# Nanobody variants against an HPF/RaiA family protein

A binder at this site has to cover hydrophobic side chains scattered among charged ones, mostly on loops. Several aspartates and an arginine share the surface with aliphatic and aromatic groups, and stripping water from a charge is costly unless a polar partner takes its place. The target was an HPF/RaiA family ribosome-associated protein from Sphingobacteriaceae.

Target sequence: MKIITLHSPIHIHELFNILQHKLNALFQERRQVDINFTISGHNDVIEISQHDLYDGVLFKLEIVGQELHITRNEHYVDDVNSLTVESILNDLFADVAGKRGTDLVQEG

Starting nanobody: DVQLVESGGGLVQPGGSLRLSCAASGFTLSTYTMGWFRQAPGKEREFIGAIIWGSGSTYYAVSEKGRFTISRDNSKNTLYLQMNSLRPEDTAVYYCAAARKRYGLLFEEYYDYWGQGTLVTVSS

Predicted structure:
């Protein structure tokens, strides 16, 4: 699990909009294959999945207080497509962090 | 023994069409993700597309989408690649491959079995 500490609040809906507009375009730019991930939002949780290729949820995002929690599916940690999605998430939220003075991402 | 044998390669004129076949033996093709790759002279082998086990959904390299179609015939245990609007840059050895995992798709190291290849030459 990675945790990003936010110096100012961000609503889960903002993250959802960012992912809906950017995730699949960035993925296809980087991988050059027509894989599309499903981004769903429910009860202040965002889930990223692709059920043709992966069992379960690949990434879960939620805001807990002033923290953005990003949980990856540990079954797929060596999969290049999952690593590409993780890299995109890191880049998108590093940009958000830079604008908001956010702390280092930690991974267990 | 597991074996994949490609066929249907040959000389074709630009703008032409060609269907490649990949006959599988030693396993049930529909229980594997099946991929097509190609290697042009002096280049690395590149992913064309795949059909995954279970759903039978297809995924293609963005550059090839719309020109190439992957299908399978489970009764014949055979994978197909229909290639249309062929161009000289499509000249390559074409390989089929089989993977136990649904994911990975475009990376050779995820494929457990490989055919020997069939040559396609697109030239006037």
């Amino acid at each position: 699990m990675k945790i990003i500490t936010l110096h100012s609040p961000i609503h889960i809906h903002e993250l959802f909009n960012i992912l809906q507009h950017k995730l699949n375009a960035l993925f296809q730019e980087r991988r050059q294959v027509d894989i599309n991930f499903t981004i769903s939002g429910h009860n202040d949780v965002i889930e990223i999945s692709q059920h043709d290729l992966y069992d379960g949820v690949l990434f879960k995002l939620e805001i807990v207080g002033q923290e953005l929690h990003i949980t990856r599916n540990e079954h797929y940690v060596d999969d290049v497509n999952s690593l590409t999605v993780e890299s995109i998430l890191n880049d998108l939220f590093a940009d958000v962090a830079g604008k908001r003075g956010t702390d280092l991402v930690q991974e267990g | 023994d597991v074996q994949l044998v490609e066929s249907g390669g040959g000389l074709v004129q630009p703008g032409g069409s060609l269907r490649l076949s990949c006959a599988a033996s030693g396993f049930t093709l529909s229980t594997y993700t099946m991929g097509w790759f190609r290697q042009a002279p002096g280049k690395e082998r590149e992913f064309i597309g795949a059909i995954i086990w279970g759903s039978g959904s297809t995924y293609y390299a963005v550059s090839e989408k719309g020109r190439f179609t992957i299908s399978r015939d489970n009764s014949k245990n055979t994978l197909y690649l229909q290639m249309n609007s062929l161009r000289p840059e499509d000249t390559a050895v074409y390989y089929c491959a089989a993977a136990r995992k649904r994911y990975g798709l475009l990376f050779e190291e995820y494929y457990d079995y490989w055919g020997q290849g069939t040559l396609v030459t697109v030239s006037s």

All structures and binding outcomes here were computed, and none came from an experiment. Each round applied its swaps to the reference, meaning the highest-ranked design so far, initially the starting nanobody. Numbering is sequential along each chain and follows no antibody scheme.

## Round 1: R102L/Y110R

In the binder's CDR3, Arg102 formed a salt bridge with target Asp55, touched Leu53 and hydrogen-bonded to the Asp52 backbone. Binder Tyr110 bonded to the target backbone at Asp78 and Val80. The variant ranked far lower, and no reliable complex emerged. Leucine cannot make arginine's polar contacts, though either swap could have been responsible.

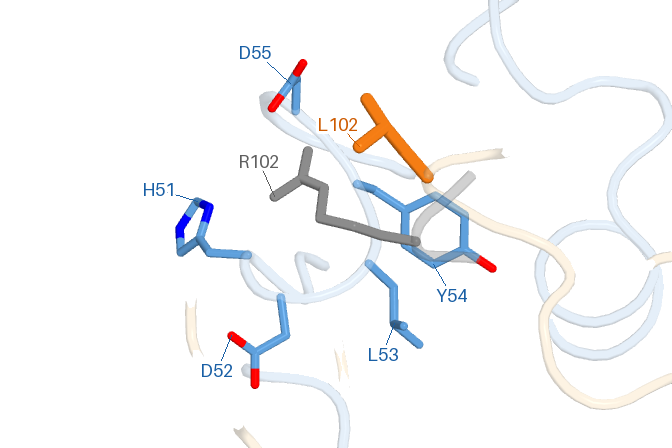
R102L near target Asp52, Leu53 and Asp55, with the old side chain gray, the new one orange and target residues blue. Only one of the repeated predictions is pictured each time, with dashes for its possible hydrogen bonds; some don't hold up in repeat predictions, and the text doesn't count them.

## Round 2: S55F/Y59T/G104S

In CDR2, Tyr59 lay against target Ile35 and Leu53 and hydrogen-bonded to Gln50 and Asp52. Binder Ser55 grazed target Asp52, and Gly104 grazed target Asp79 and Asn81. The predicted effect was strongly negative. The binder's placement was uncertain, but threonine was plausibly too short to reach tyrosine's partners.

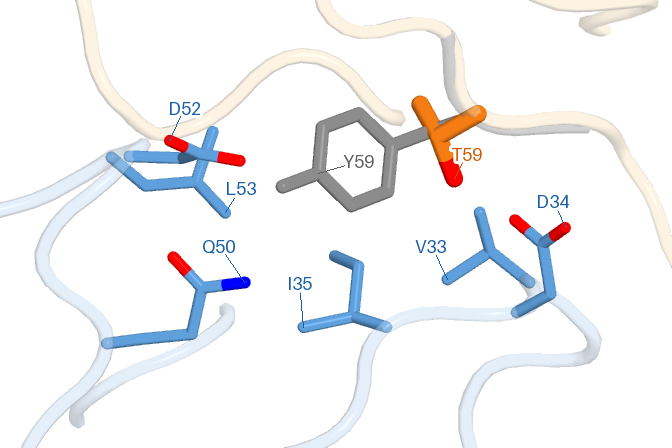
Y59T, overlaid on the reference pose, near target Ile35, Gln50 and Asp52.

## Round 3: I52K/Y110H

Binder Ile52, in CDR2, rested on target Asp52 and Leu53, while Tyr110 held its two bonds to the target backbone. This variant was predicted to bind much more weakly. With no dependable structure, contacts could not explain the drop.

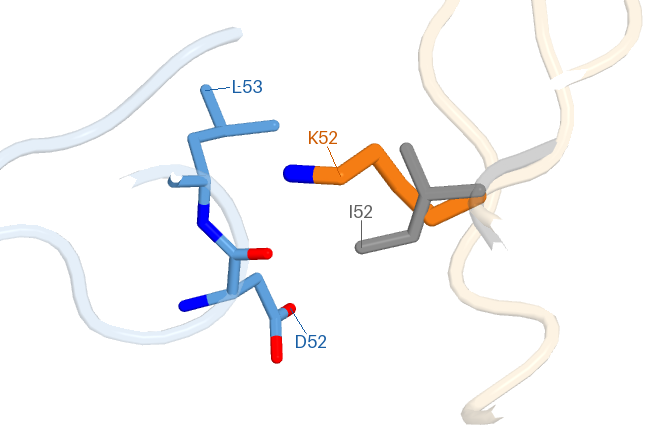
I52K, overlaid on the reference pose, beside target Asp52 and Leu53.

## Round 4: R102S/L105V

Binder Arg102 paired with target Asp55, and its CDR3 neighbor Leu105 covered target Ile35 and Leu53. Shortening both sent the design far down the ranking and left its binding mode unresolved. Lost charge pairing and thinner hydrophobic cover may both have contributed.

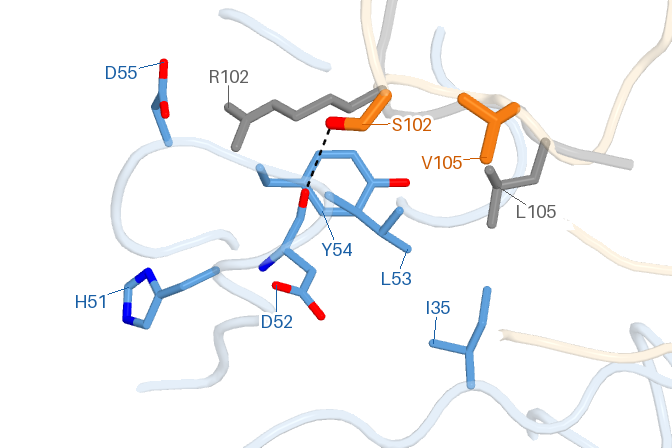
R102S/L105V near target Ile35, Leu53 and Asp55.

## Round 5: W53K/Y103R/F107D

In CDR3, Tyr103 touched target Tyr54, Tyr76 and Asp79, and Phe107 touched target Arg31 and Val80. Trp53 in CDR2 had no consistent partner. The predicted effect was positive, and this variant became the reference.

Arg103 still lay against both target tyrosines and added a salt bridge to Asp79. Asp107 paired with target Arg31 while retaining Val80, and binder Lys53 found no steady partner. Giving the target's charges opposite partners probably helped, although no swap was tested alone.

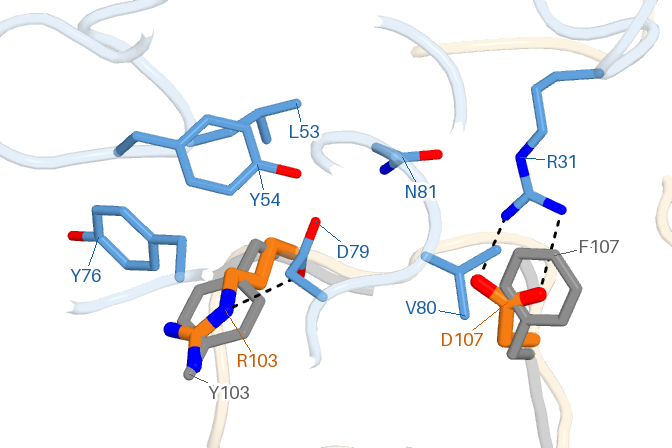
Y103R/F107D among target Arg31, Tyr54, Tyr76, Asp79 and Val80.

## Round 6: Y59N/L106Q

Binder Tyr59 now engaged target Ile35, Gln50 and Asp52, while Leu106 in CDR3 leaned on target Arg31 and Val33. Against the new reference, the variant ranked far lower. It could not be placed with confidence, perhaps because amides were poor substitutes for two largely nonpolar surfaces.

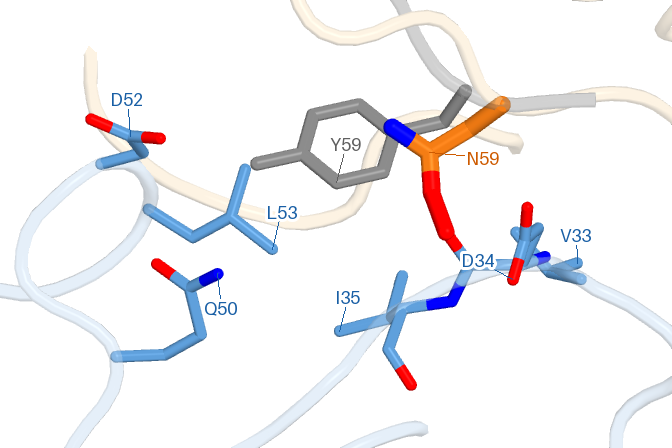
Y59N near target Ile35, Gln50 and Asp52.

## Round 7: S57Y/Y59H/L106E

The CDR2 residues Ser57 and Tyr59 both hydrogen-bonded to target Asp52, and Leu106 touched target Arg31 and Val33. Predicted binding was much weaker, with no trustworthy pose. Disturbing the hydroxyl groups around that aspartate was one possible cause.

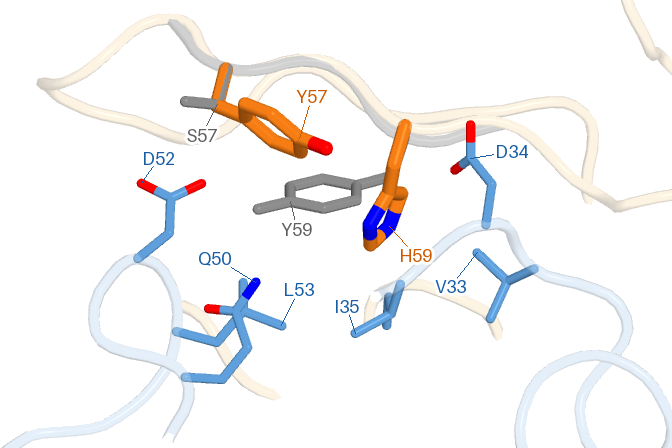
S57Y/Y59H, overlaid on the reference pose, near target Ile35, Gln50 and Asp52.

## Round 8: L106G/D107Q

Binder Leu106 contacted target Arg31 and Val33, while Asp107 bridged to target Arg31 and touched Val80. The ranking was essentially unchanged, so the reference stayed. Gly106 made no lasting contact, Gln107 kept only target Val80, and Tyr59 regained target Leu53. Apparently the leucine and this salt bridge were dispensable, at least when removed together.

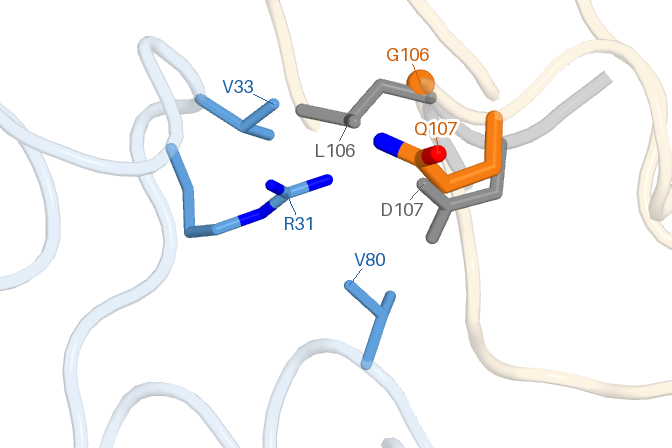
L106G/D107Q beside target Arg31, Val33 and Val80.

## Round 9: L105M/L106F

Binder Leu105 covered target Ile35 and Leu53, and Leu106 covered target Arg31 and Val33. The swaps had a negative predicted effect. Met105 kept the same partners and Phe106 added target Ile35 and Asn81, but Asp107 lost target Val80. The larger ring may have nudged the loop into a poorer fit despite touching more.

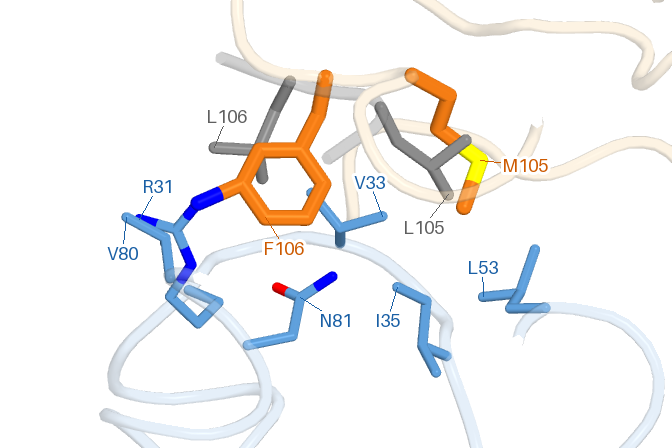
L105M/L106F among target Arg31, Val33, Ile35, Leu53 and Asn81.

## Round 10: R102K/D107F/E109H

Binder Arg102 and Asp107 formed salt bridges with target Asp55 and Arg31, respectively, while Glu109 in CDR3 skimmed target Val80. The design ranked lower. Lys102 touched target Asp52 and Leu53, Phe107 touched target Val80, and His109 had no regular partner. Both bridges were gone, which may have cost more than losing one.

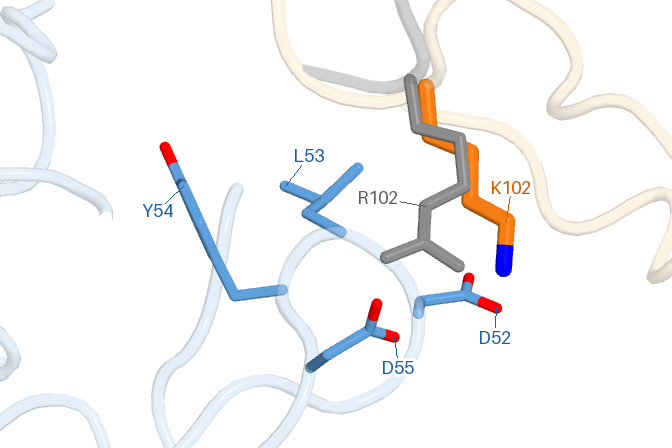
R102K near target Asp52, Leu53 and Asp55.

## Round 11: S55G/L106F

In the reference, binder Ser55 hydrogen-bonded to target Asp52, and Leu106 sat against target Arg31 and Val33. The variant was predicted to bind more weakly. Gly55 lost the bond, Phe106 reached target Asn81, and Asp107 again parted from target Val80. The echo of round 9 suggested that bulk at 106 was unhelpful, though the missing hydroxyl could also have mattered.

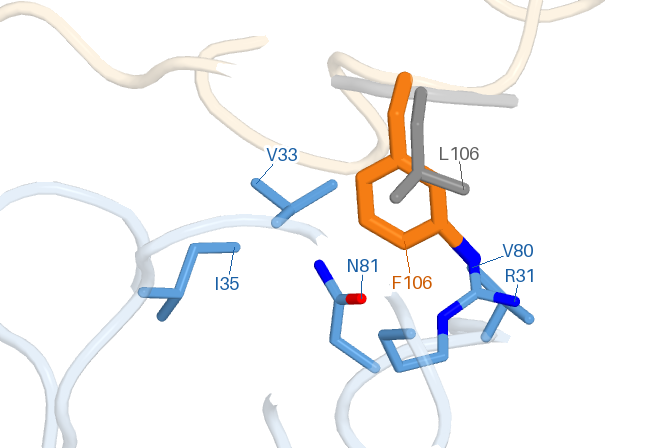
L106F beside target Arg31, Val33, Val80 and Asn81.

## Round 12: R103L/G104L

Binder Arg103 lay on target Tyr54 and Tyr76 and paired with Asp79, while Gly104 only brushed target Arg31, Asp79 and Asn81. The predicted effect was negative. Leu103 kept the tyrosines without the salt bridge, and Leu104 found no stable contact. Binder Leu105 also lost target Ile35 and Leu53, and Asp107 lost target Val80, suggesting that leucines in this polar area unsettled the loop.

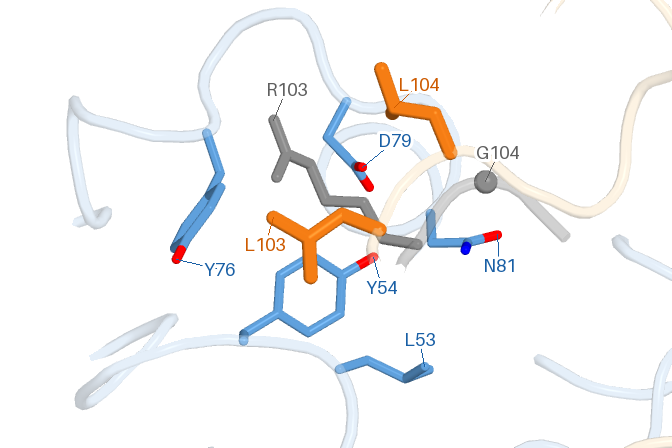
R103L/G104L near target Tyr54, Tyr76, Asp79 and Asn81.

## Round 13: R102K/L106G

Binder Arg102 touched target Leu53 and paired with Asp55, and Leu106 met target Arg31 and Val33. Predicted binding held about level, and the reference was retained. Lys102 kept target Leu53 and traded the bridge for a bond to the Asp52 backbone, while Gly106 hardly reached the target. Framework Lys65 also lost its bridge to target Asp34. Lysine thus seemed a workable cation at 102, and Leu106 again looked expendable.

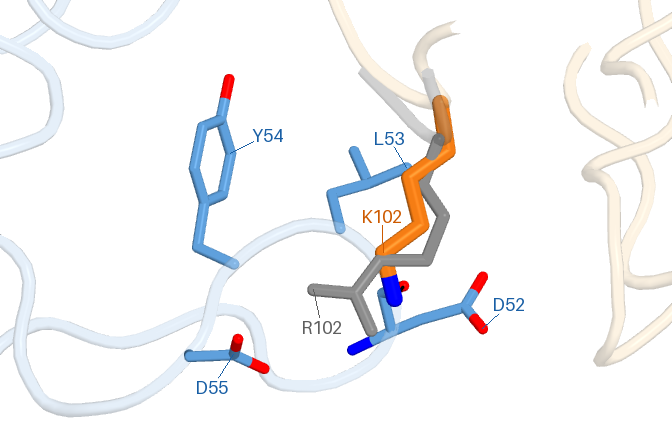
R102K beside target Asp52, Leu53 and Asp55.

## Round 14: Y59R/E109L

Binder Tyr59 contacted target Ile35 and hydrogen-bonded to Gln50 and Asp52, while Glu109 grazed target Val80. This pair ranked lower. Arg59 touched target Asp34 and Ile35 and formed a salt bridge with Asp52, but lost Gln50. Leu109 had no steady partner. A new charge pair apparently did not make up for tyrosine's ring and hydroxyl.

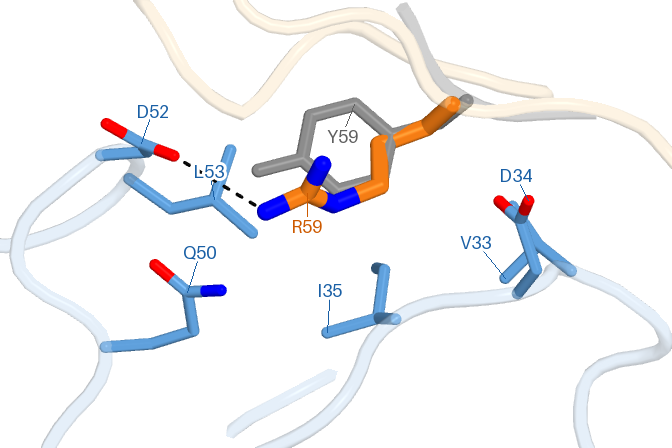
Y59R among target Asp34, Ile35, Gln50 and Asp52.

## Round 15: Y59W/L106Q/D107I

Binder Tyr59 bonded to target Gln50 and Asp52, while Leu106 and Asp107 both engaged target Arg31. A large negative effect was predicted, and no convincing complex formed. Since round 8 had tolerated other swaps at 106 and 107, suspicion fell mainly on the tryptophan.

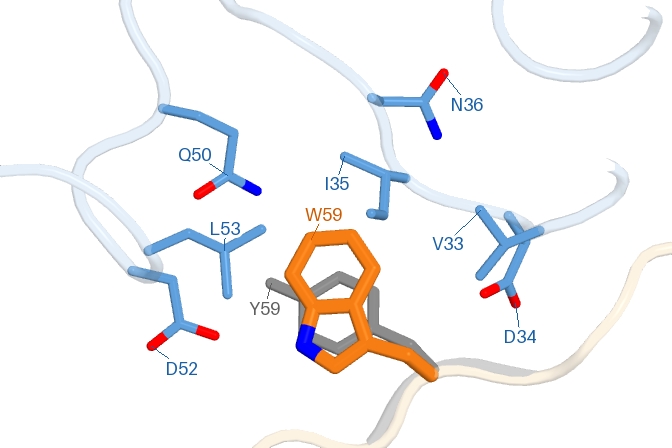
Y59W, overlaid on the reference pose, near target Ile35, Gln50 and Asp52.

## Round 16: R102E/R103Y/L106Y

Binder Arg102 and Arg103 paired with target Asp55 and Asp79, and Leu106 touched target Arg31 and Val33. The variant ranked far lower and had no well-defined pose. Removing two cations and presenting glutamate to an acidic surface probably hurt, as might another ring at 106.

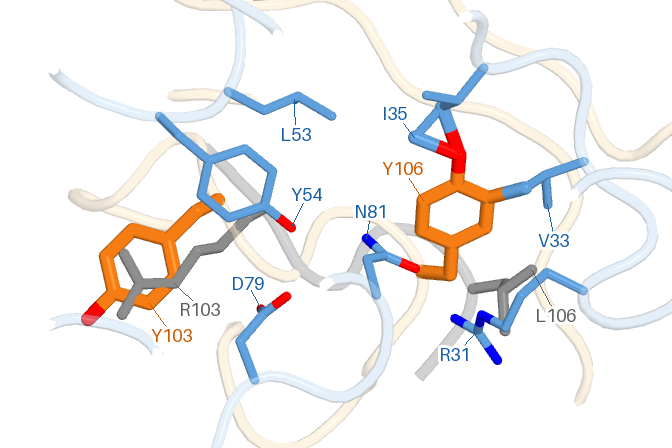
R103Y/L106Y near target Arg31, Val33, Tyr54 and Asp79.

## Round 17: Y59W/R102K/R103I

Binder Tyr59 bonded to target Gln50 and Asp52, and the two arginines bridged to target Asp55 and Asp79. Binding was predicted to be far weaker. Trp59 touched target Asp34, Ile35 and Gln50 without either hydrogen bond. Lys102 kept its bridge, whereas Ile103 offered only packing. Binder Ser55 and Lys65 also lost their links to target Asp52 and Asp34. Extra packing seemingly could not replace these polar contacts.

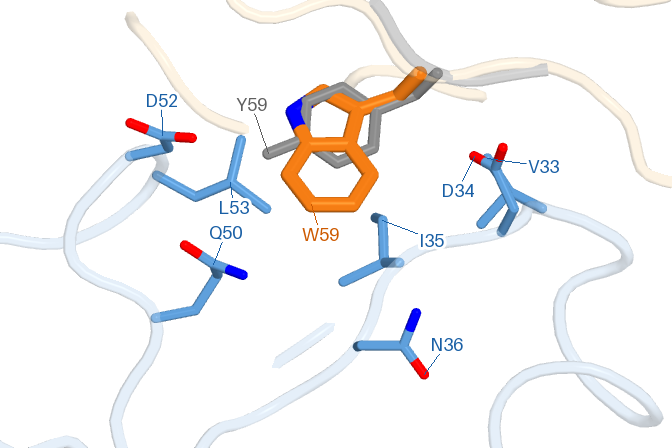
Y59W among target Asp34, Ile35, Gln50 and Asp52.

## Round 18: I52V/G104D

Binder Ile52 touched target Leu53, and Gly104 lay at the fringe of target Arg31, Asp79 and Asn81. The variant was predicted to bind more tightly and became the reference.

Val52 rested on target Asp52. Asp104 formed a salt bridge with target Arg31 and backbone-mediated hydrogen bonds with Tyr54 and Asn81. Binder Arg103 added a bridge to target Asp78 and Arg102 bonded to the target's His51 backbone, though Asp107 lost target Val80. This network probably outweighed repulsion between Asp104 and target Asp79, but the valine's share was not isolated.

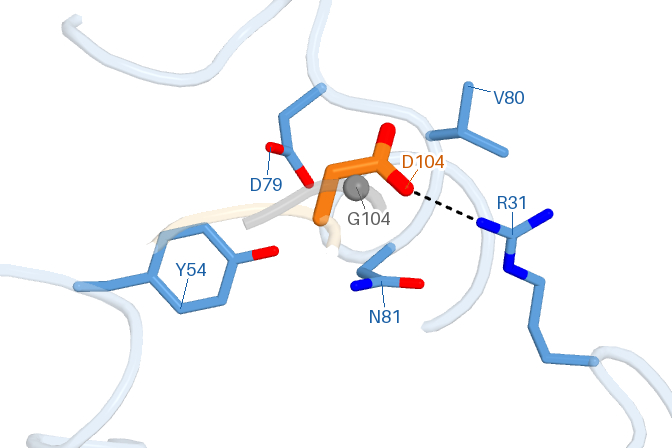
G104D among target Arg31, Tyr54, Asp79 and Asn81.

## Round 19: S57G/D104G/L106H

Binder Ser57 bonded to target Asp52, Asp104 linked target Arg31, Tyr54 and Asn81, and Leu106 touched target Arg31 and Val33. The result ranked lower. His106 bonded to the target's Arg31 backbone, but both glycines made only glancing contact and Arg103 lost its bridge to target Asp78. This fitted a useful role for Asp104 without proving it.

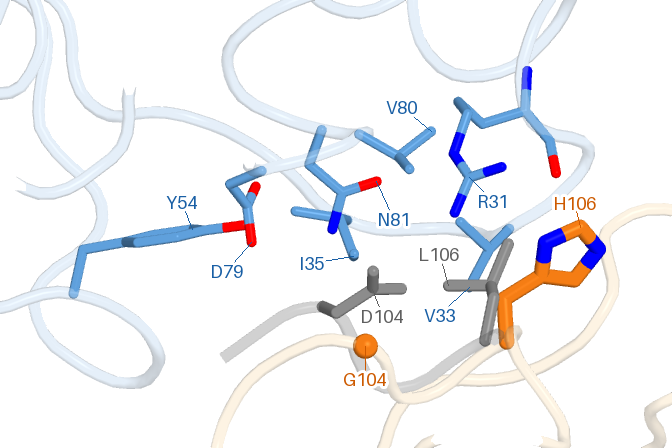
D104G/L106H near target Arg31, Val33, Tyr54 and Asn81.

## The final design and what the target favors

The best design came from round 18. It carried I52V/W53K/Y103R/G104D/F107D, ranked far higher than the start and had a confidently predicted interface.

Final sequence: DVQLVESGGGLVQPGGSLRLSCAASGFTLSTYTMGWFRQAPGKEREFIGAIVKGSGSTYYAVSEKGRFTISRDNSKNTLYLQMNSLRPEDTAVYYCAAARKRRDLLDEEYYDYWGQGTLVTVSS

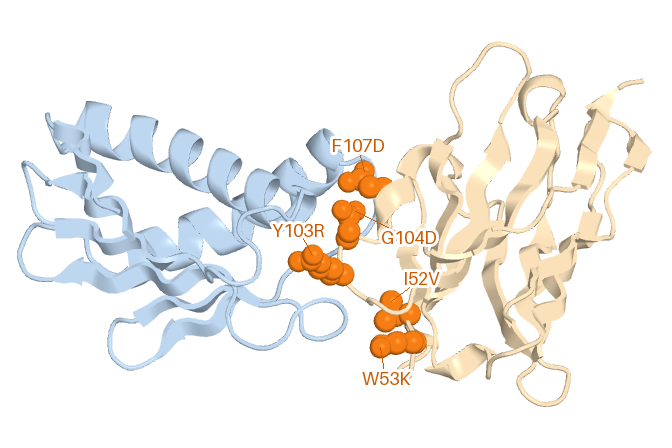
The final complex, with the target pale blue, the binder pale orange and side chains that differ from the start as orange spheres.

The predictions favored a CDR3 that complemented the target's charges: a cation at 102 near target Asp55, arginine at 103 across target Tyr54 and Tyr76 toward Asp78 and Asp79, and aspartates at 104 and 107 facing target Arg31. Leu105 supplied hydrophobic contact with target Leu53. In CDR2, they favored Tyr59 for its ring and hydroxyl, with Ser55 and Ser57 also bonding to target Asp52 and an aliphatic residue at binder position 52. Framework Tyr60 and Val62 made backbone bonds to target Asp34 and Gln32 but were never varied.

Because swaps always came in groups, the cautions are inferences. Binder position 106 tolerated glycine, but every variant with a ring there ranked lower. The predictions likewise argued against replacing Tyr59, removing the positive charge at 102, or exchanging Arg103 for a hydrophobic side chain.